The target is a cyclase.

Target sequence: MSTEDNKRLVRRLYDEGFKFSAMDEFFSPDLVYHDPPPIPGLKPGLEAIKQTFRAFASAAPEGNPVIHDLIAEGDRVVVRMTAAGMHTGELFGVPPTGKRLEMTGIVIYRFEGGKIIERWAQHDFLGLMYQLGLLSTNRHEPSPHPDQREPSAAIKAED

Starting minibinder: MSYEEEMARRIREIKEEVAKEPTEEMRKSLFVAKLAKIFGDPSLLAAARREYDEAAERRRAAQ

A model of the two together, with the target as the first chain:
Amino acid sequence: MSTEDNKRLVRRLYDEGFKFSAMDEFFSPDLVYHDPPPIPGLKPGLEAIKQTFRAFASAAPEGNPVIHDLIAEGDRVVVRMTAAGMHTGELFGVPPTGKRLEMTGIVIYRFEGGKIIERWAQHDFLGLMYQLGLLSTNRHEPSPHPDQREPSAAIKAED
Amino acid sequence: MSYEEEMARRIREIKEEVAKEPTEEMRKSLFVAKLAKIFGDPSLLAAARREYDEAAERRRAAQ
Repeated sequence: MSTEDNKRLVRRLYDEGFKFSAMDEFFSPDLVYHDPPPIPGLKPGLEAIKQTFRAFASAAPEGNPVIHDLIAEGDRVVVRMTAAGMHTGELFGVPPTGKRLEMTGIVIYRFEGGKIIERWAQHDFLGLMYQLGLLSTNRHEPSPHPDQREPSAAIKAED
Repeated sequence: MSYEEEMARRIREIKEEVAKEPTEEMRKSLFVAKLAKIFGDPSLLAAARREYDEAAERRRAAQ
């Protein structure tokens, strides 16, 4: 398929908002995805990514993603986009706030036989954590005393 | 097991682990650090660690 055919498929995927009934039309059952990694204990593949999308859609169930850039070369399409929704369900342990959430991302889709067979993604999870109130952007702080900067053992222990 | 069930279990475990931290800011930033490990997101982990260390320093400076 041409680069233009692949771009049309991606545009249509985003226009339909990643509905479960349509995902088998766009994605190969042999899909390999890289980011984020699957949760330990789940079998990787198309079913795992469907469940991931369902969970986000349940927590923030509004709006189709907005495509800002759609670039194709060879068997790959790159999307720069913003996903948005109203925070009406629990997300990462945070009760619904009723606020609009937004998360930017860049996704690479690789095509074979008119279907997506591989996916890489980078999403602004940091920005999402600030929107959920799980991190703070506006801490006022004097400079710390230089000699007492012990890192917390609670964070470093798993390396 | 579904993604939702496994993630809910992980969230409960993380909330229990971070409950030991003395301030809300430290609990929240450590929570995000543990999520970042689940997501395999080193940039998020680094940001959460930095926020945690800054919150701990603010607490020490305020005492």

All structures and binding outcomes here are computed predictions, not measurements.

The first design changes the binder by K28R+L35Y and is far less likely to bind than the start, by the model. In binder helix 2, K28 hydrogen-bonds to the backbone of target G133, while L35 rests on target F92 and M129. The variant cannot be placed reliably, and this pair alone does not show which change is responsible.

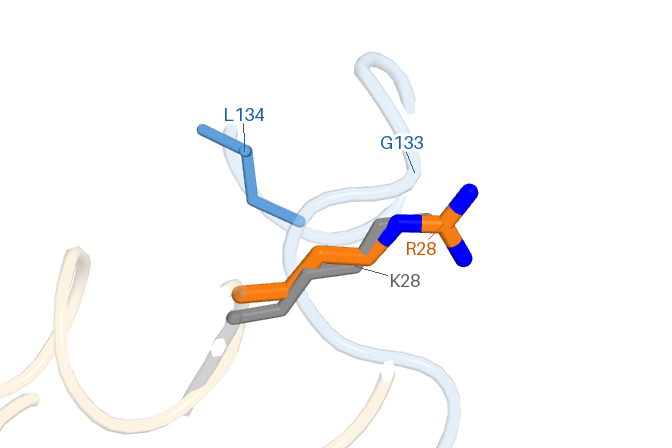
K28R near target G133 and L134, with the old side chain gray, the new one orange and target residues blue. Each close-up shows one of several predicted models, with close polar atoms joined by dashes; only those that persist from model to model count as bonds in the text.

E57F+R60N leaves predicted affinity about the same. Neither helix 3 position keeps a steady contact with the target before or after, which probably explains the tolerance. Binder E51 gains a hydrogen bond to target S136, but the start remains the current lead.

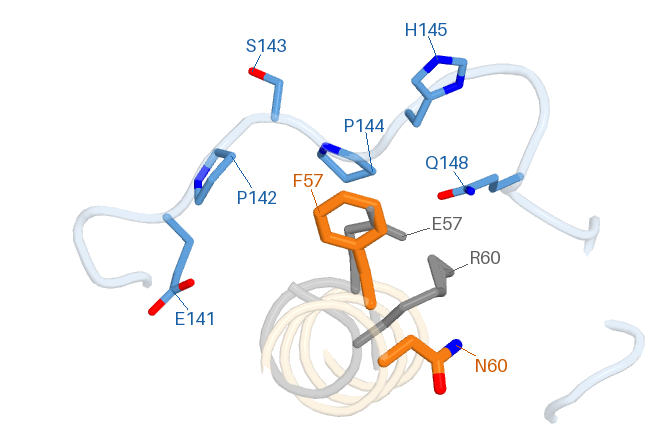
E57F+R60N with target E141 to H145 and Q148.

Y3F+F31W is expected to reduce affinity sharply. Binder Y3, in helix 1, lies against target I39, L42, Q51, T52 and A55, and binder F31, in helix 2, meets target L134. Removing a hydroxyl from one ring while enlarging the other leaves no dependable pose, and either change could be the cause.

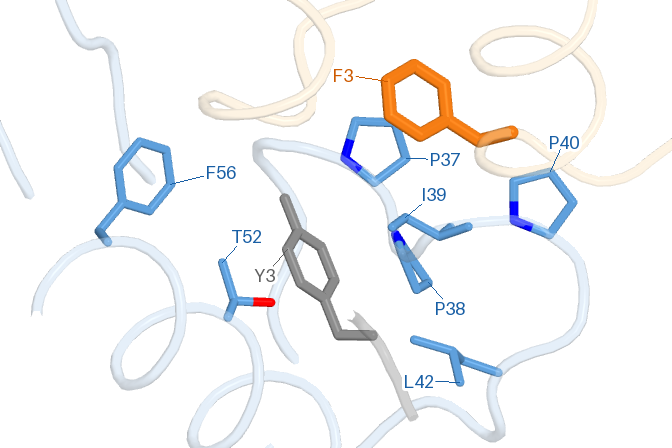
Y3F laid onto the earlier pose, near target I39, L42 and T52.

L35Y alone makes binding far less likely, by the model. The leucine's fit against target F92 and M129 gives way to an uncertain placement, so this change is damaging even without K28R. A larger ring with a polar tip probably suits this hydrophobic spot poorly.

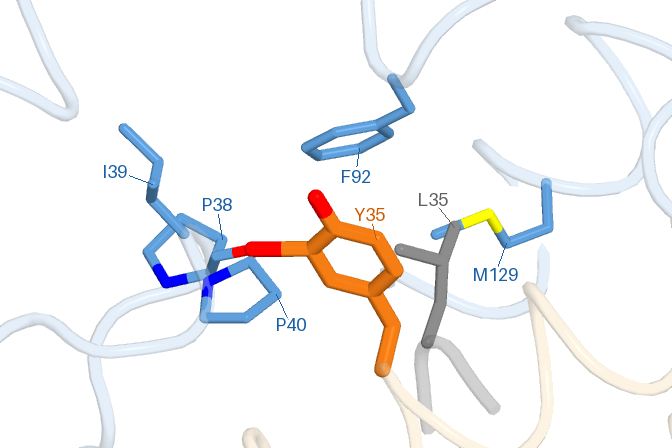
L35Y among target P38, I39, P40, F92 and M129.

With F31N+G40V, expected affinity drops steeply. Asparagine takes away the ring that covers target L134, and valine may strain the binder loop where G40 grazes target P37. The model finds no convincing complex, so both explanations are tentative.

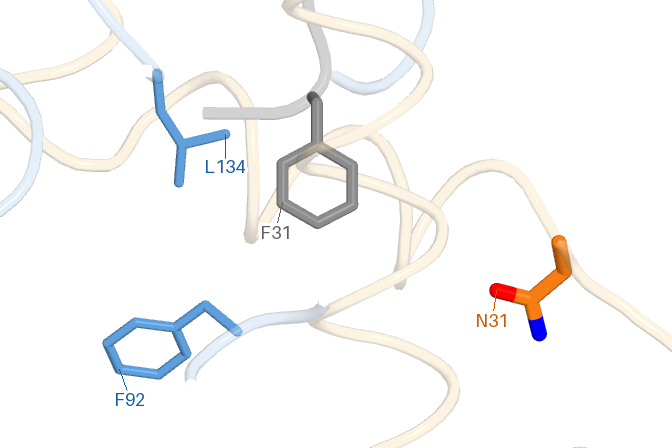
F31N laid onto the earlier pose, beside target F92 and L134.

F39M is expected to enhance affinity, and this design becomes the current lead. The helix 2 side chain trades target F92 for F125 as the binder shifts, and binder I38 comes to rest on target P40. Methionine stays hydrophobic but is more flexible than phenylalanine, which may let the helix settle better.

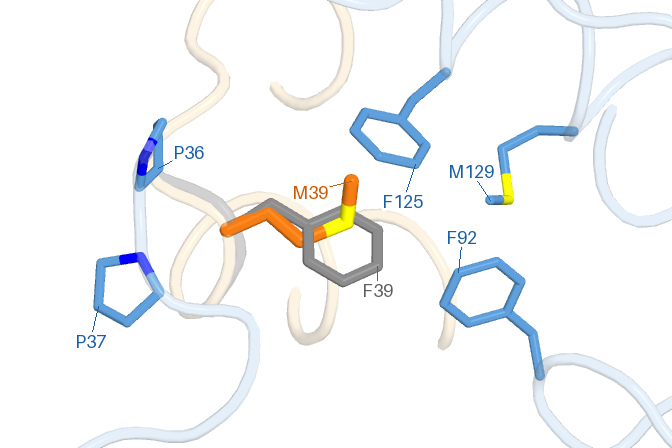
F39M among target P36, P37, F92, F125 and M129.

E6N+F31V is less likely to bind than the current lead, by the model. Binder position 6, in helix 1, only brushes the target either way. V31 loses target L134 and binder L35 loses target M129, suggesting a loss of hydrophobic cover that new polar contacts, including a salt bridge from binder K34 to target E158, do not repay.

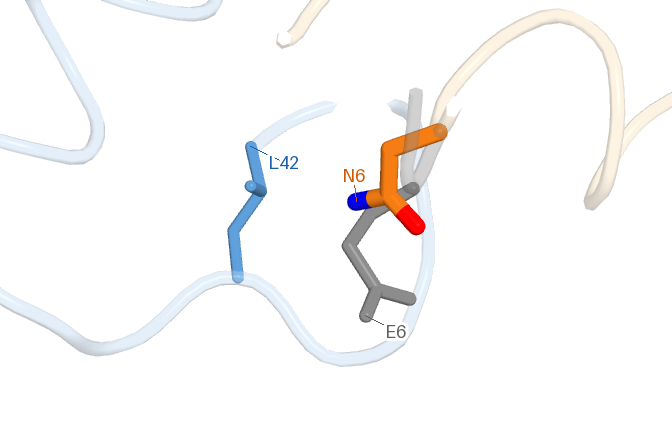
E6N beside target L42, with the old binder laid onto the new pose.

A47L lowers predicted affinity. In helix 3, leucine presses on target L126 where alanine hardly reaches it, but binder E51 loses its hydrogen bond to target S136 and binder I38 leaves target P40. The added bulk seems to buy a local contact at the expense of the wider fit.

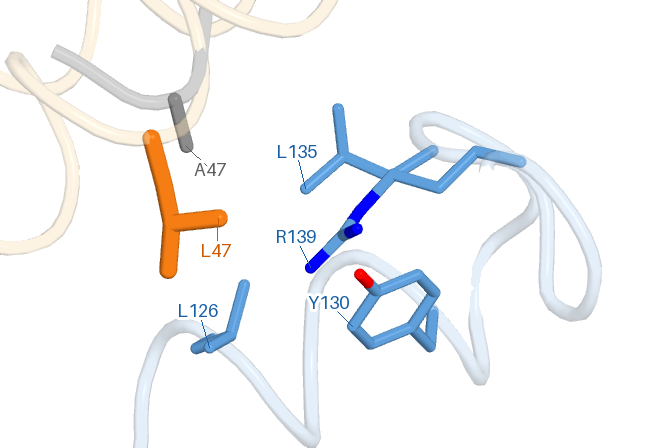
A47L near target L126, Y130, L135 and R139.

I11M+A47L is expected to reduce affinity greatly. The leucine that is unfavorable alone now comes with a change to binder I11, which sits against target F92 from helix 1. No trustworthy pose results, hinting that isoleucine's branched shape matters, though I11M is not tested separately.

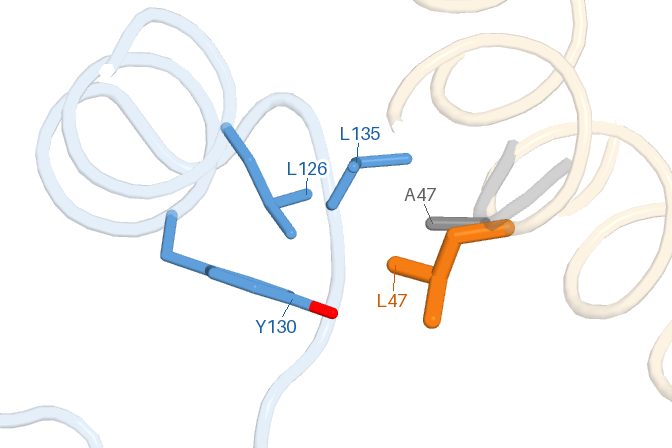
A47L laid onto the earlier pose, near target L126, Y130 and L135.

The model rates Y3A+V32Y much less likely to bind. Alanine strips away the ring that spans target I39, L42 and the helix around T52. Tyrosine may crowd the space that V32, in binder helix 2, fills among target M129, L134 and L135. The new placement is too uncertain to check either idea.

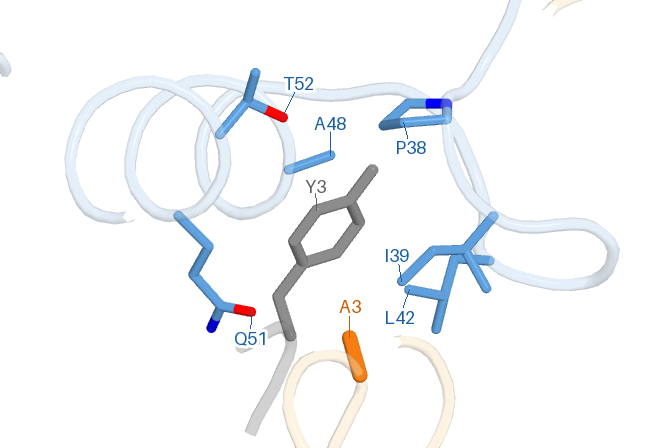
Y3A laid onto the earlier pose, near target I39, L42, Q51 and T52.

S2T has no clear effect on expected affinity. At the binder's N-terminal loop, threonine makes fuller contact with target Q51 than serine does, while binder I38 loses target P40. The two effects may cancel, and the change is not kept.

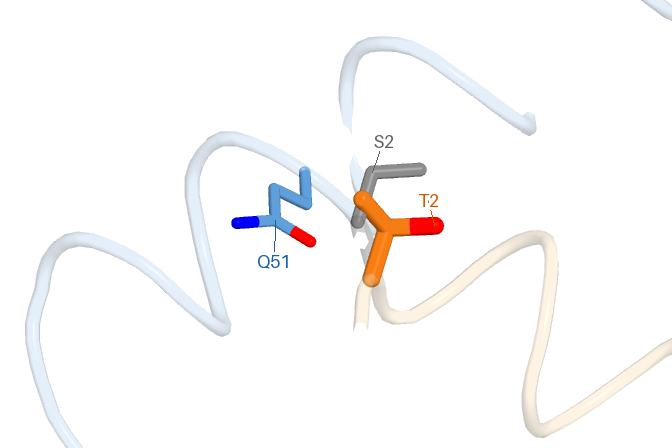
S2T beside target Q51.

For S29T+L44F, predicted binding is far weaker. Binder S29, in helix 2, only skims target L134 and L135, whereas L44, in helix 3, is seated on target L126 and M129. An oversized ring at 44 is a plausible cause, but the changes come together and yield no reliable structure.

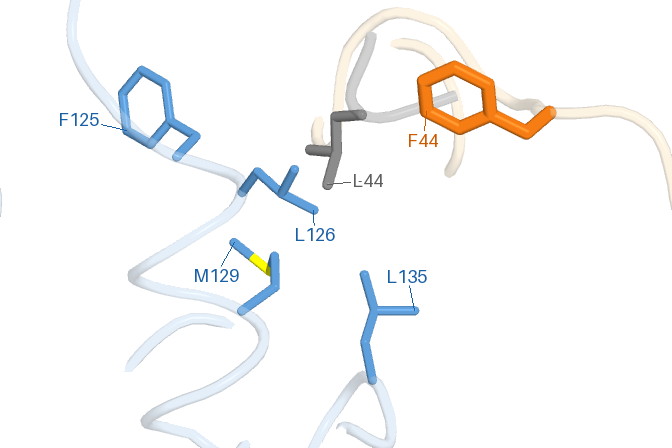
L44F laid onto the earlier pose, among target F125, L126, M129 and L135.

M7V+M39F is expected to reduce affinity. It shortens the helix 1 side chain that reaches target I39 and undoes the helpful methionine facing target F125. The pose becomes uncertain, and since the reversal could itself account for the decline, little can be concluded about M7V.

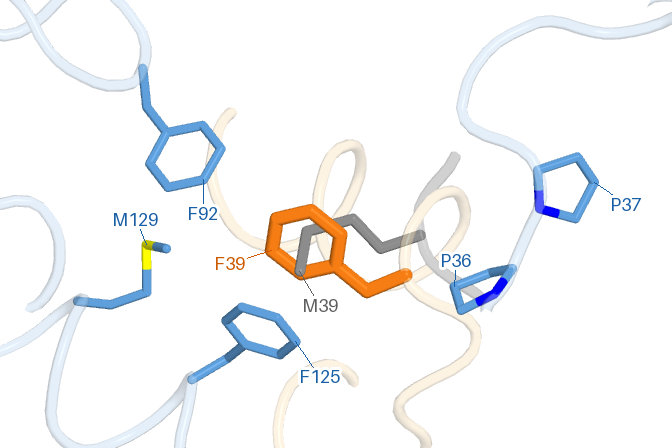
M39F among target P36, P37, F92, F125 and M129.

Y3K+I38T makes binding less likely, by the model. Lysine holds none of the tyrosine's contacts, and threonine, in helix 2, only grazes target P40. The binder shifts, and helix 1 also lets go of target I39, F92 and G93 through M7, I11 and K15, consistent with Y3 anchoring that helix.

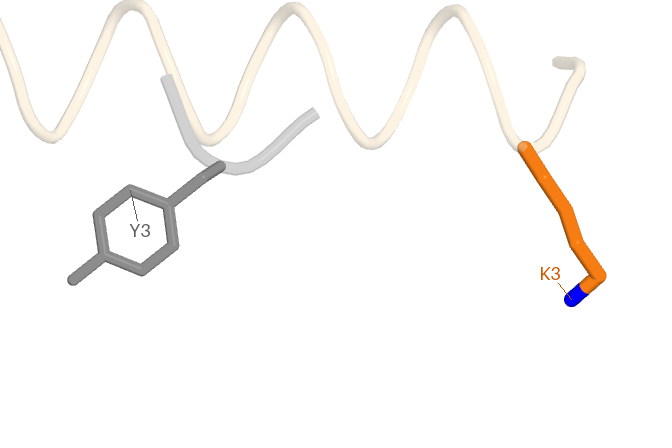
Y3K with the old binder laid onto the new pose and no target residue close enough to draw.

Y3V+M39F brings a large fall in expected affinity. Valine is hydrophobic but probably too short to span target I39, L42 and T52 as tyrosine does, and the favorable M39 is lost too. No credible complex emerges.

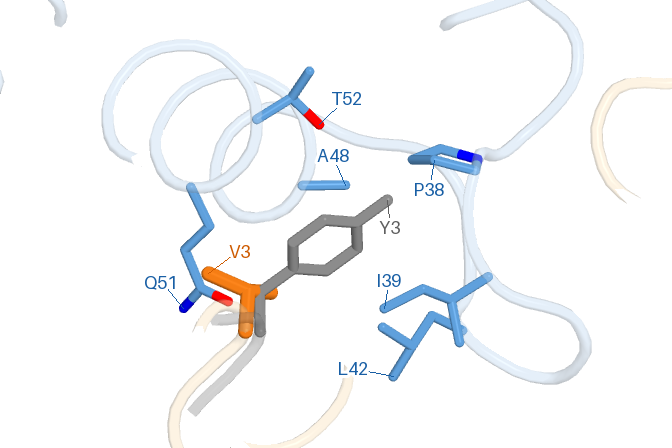
Y3V laid onto the earlier pose, near target I39, L42, Q51 and T52.

E6S+E51H is more likely to bind, by the model, and both changes join F39M in the current lead. Binder S6 settles against target I39, which glutamate only brushes. In helix 3, H51 keeps contact with target L135 and exchanges the glutamate's hydrogen bond to the backbone of target S136 for packing and a hydrogen bond with target Y130. Shedding negative charge beside hydrophobic residues may help at either site, so the credit cannot be divided.

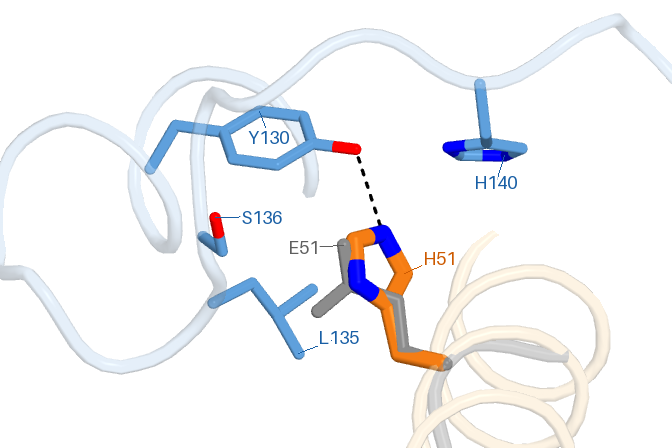
E51H near target Y130, L135, S136 and H140, with the old binder laid onto the new pose.

Y3F+M7V is expected to cut affinity severely. Both helix 1 positions lose steady contact with the target, including their shared partner, target I39. The tyrosine hydroxyl or the methionine's reach may matter, although the hydrogen bond to target Q51 comes from Y3's backbone and so does not explain a need for the hydroxyl.

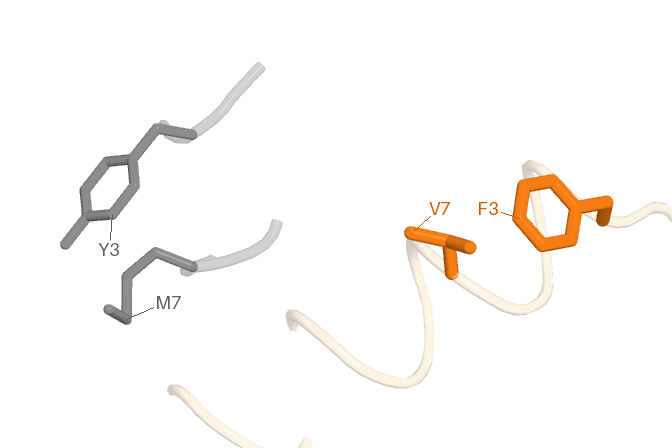
Y3F+M7V with the old binder laid onto the new pose and no target residue close enough to draw.

By the model, S6V+I38M is far less likely to bind. In the current lead, S6 and I38 meet the neighboring target residues I39 and P40, but the variant has no well-defined placement. Both new side chains are hydrophobic, so that property alone is apparently not enough along this loop.

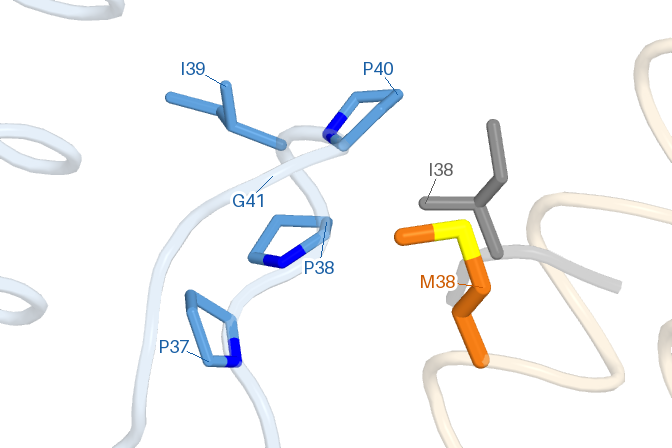
I38M beside target P37 to G41.

S6Y+M26E is expected to enhance affinity greatly and becomes the current lead. Binder Y6 covers target P40 as well as I39, and aromatic rings generally pack well against proline. Binder M39 adds contact with target F92, while M7 loses target I39 and binder R50 approaches the like-charged target R139. Position 26, in helix 2, has no steady contact before or after, so the contacts point toward the tyrosine, but no design isolates it.

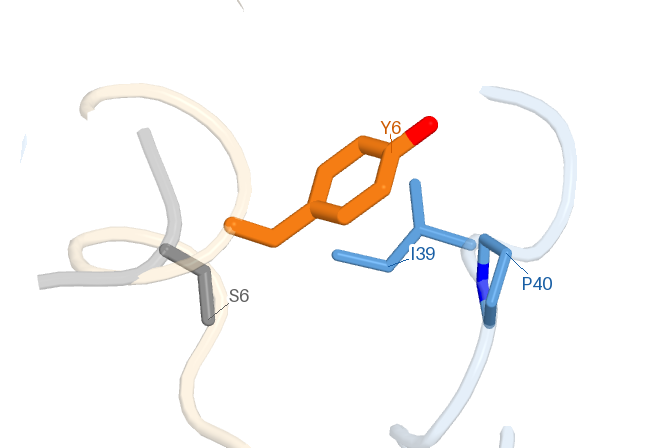
S6Y beside target I39 and P40.

The best design overall carries E6Y+M26E+F39M+E51H. By the model, it is far more likely to bind than the start, and its interface is predicted with confidence.

Final sequence: MSYEEYMARRIREIKEEVAKEPTEEERKSLFVAKLAKIMGDPSLLAAARRHYDEAAERRRAAQ

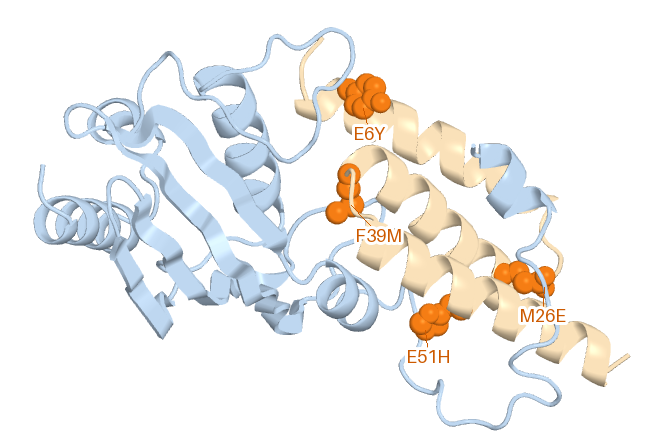
The whole final complex, with the target pale blue, the binder pale orange and side chains that differ from the start as orange spheres.

For this target, the predictions favor closely fitted hydrophobic contacts edged with hydrogen bonds. In binder helix 1, they favor tyrosine at 3 against target I39, Q51, T52 and A55, and tyrosine at 6, tested alongside E26, over target I39 and P40. Binder I11, L35 and a flexible M39 gather around target F92, while hydrophobic F31, V32 and L44 cover the target patch of F125, L126, M129, L134 and L135. At the edges, binder K15 and K28 hydrogen-bond to the backbones of target G93 and G133. Histidine at 51 lies against target Y130 and L135 and, in the final complex, hydrogen-bonds to the backbone of target S136.

The clearest changes to avoid are the bulkier L35Y and A47L, each of which lowers predicted affinity alone. Every design that replaces binder Y3 or F31, or enlarges V32 or L44, also fares worse in the model, though always with a second change present. The changes tried at binder positions 2, 57 and 60 offer no predicted gain.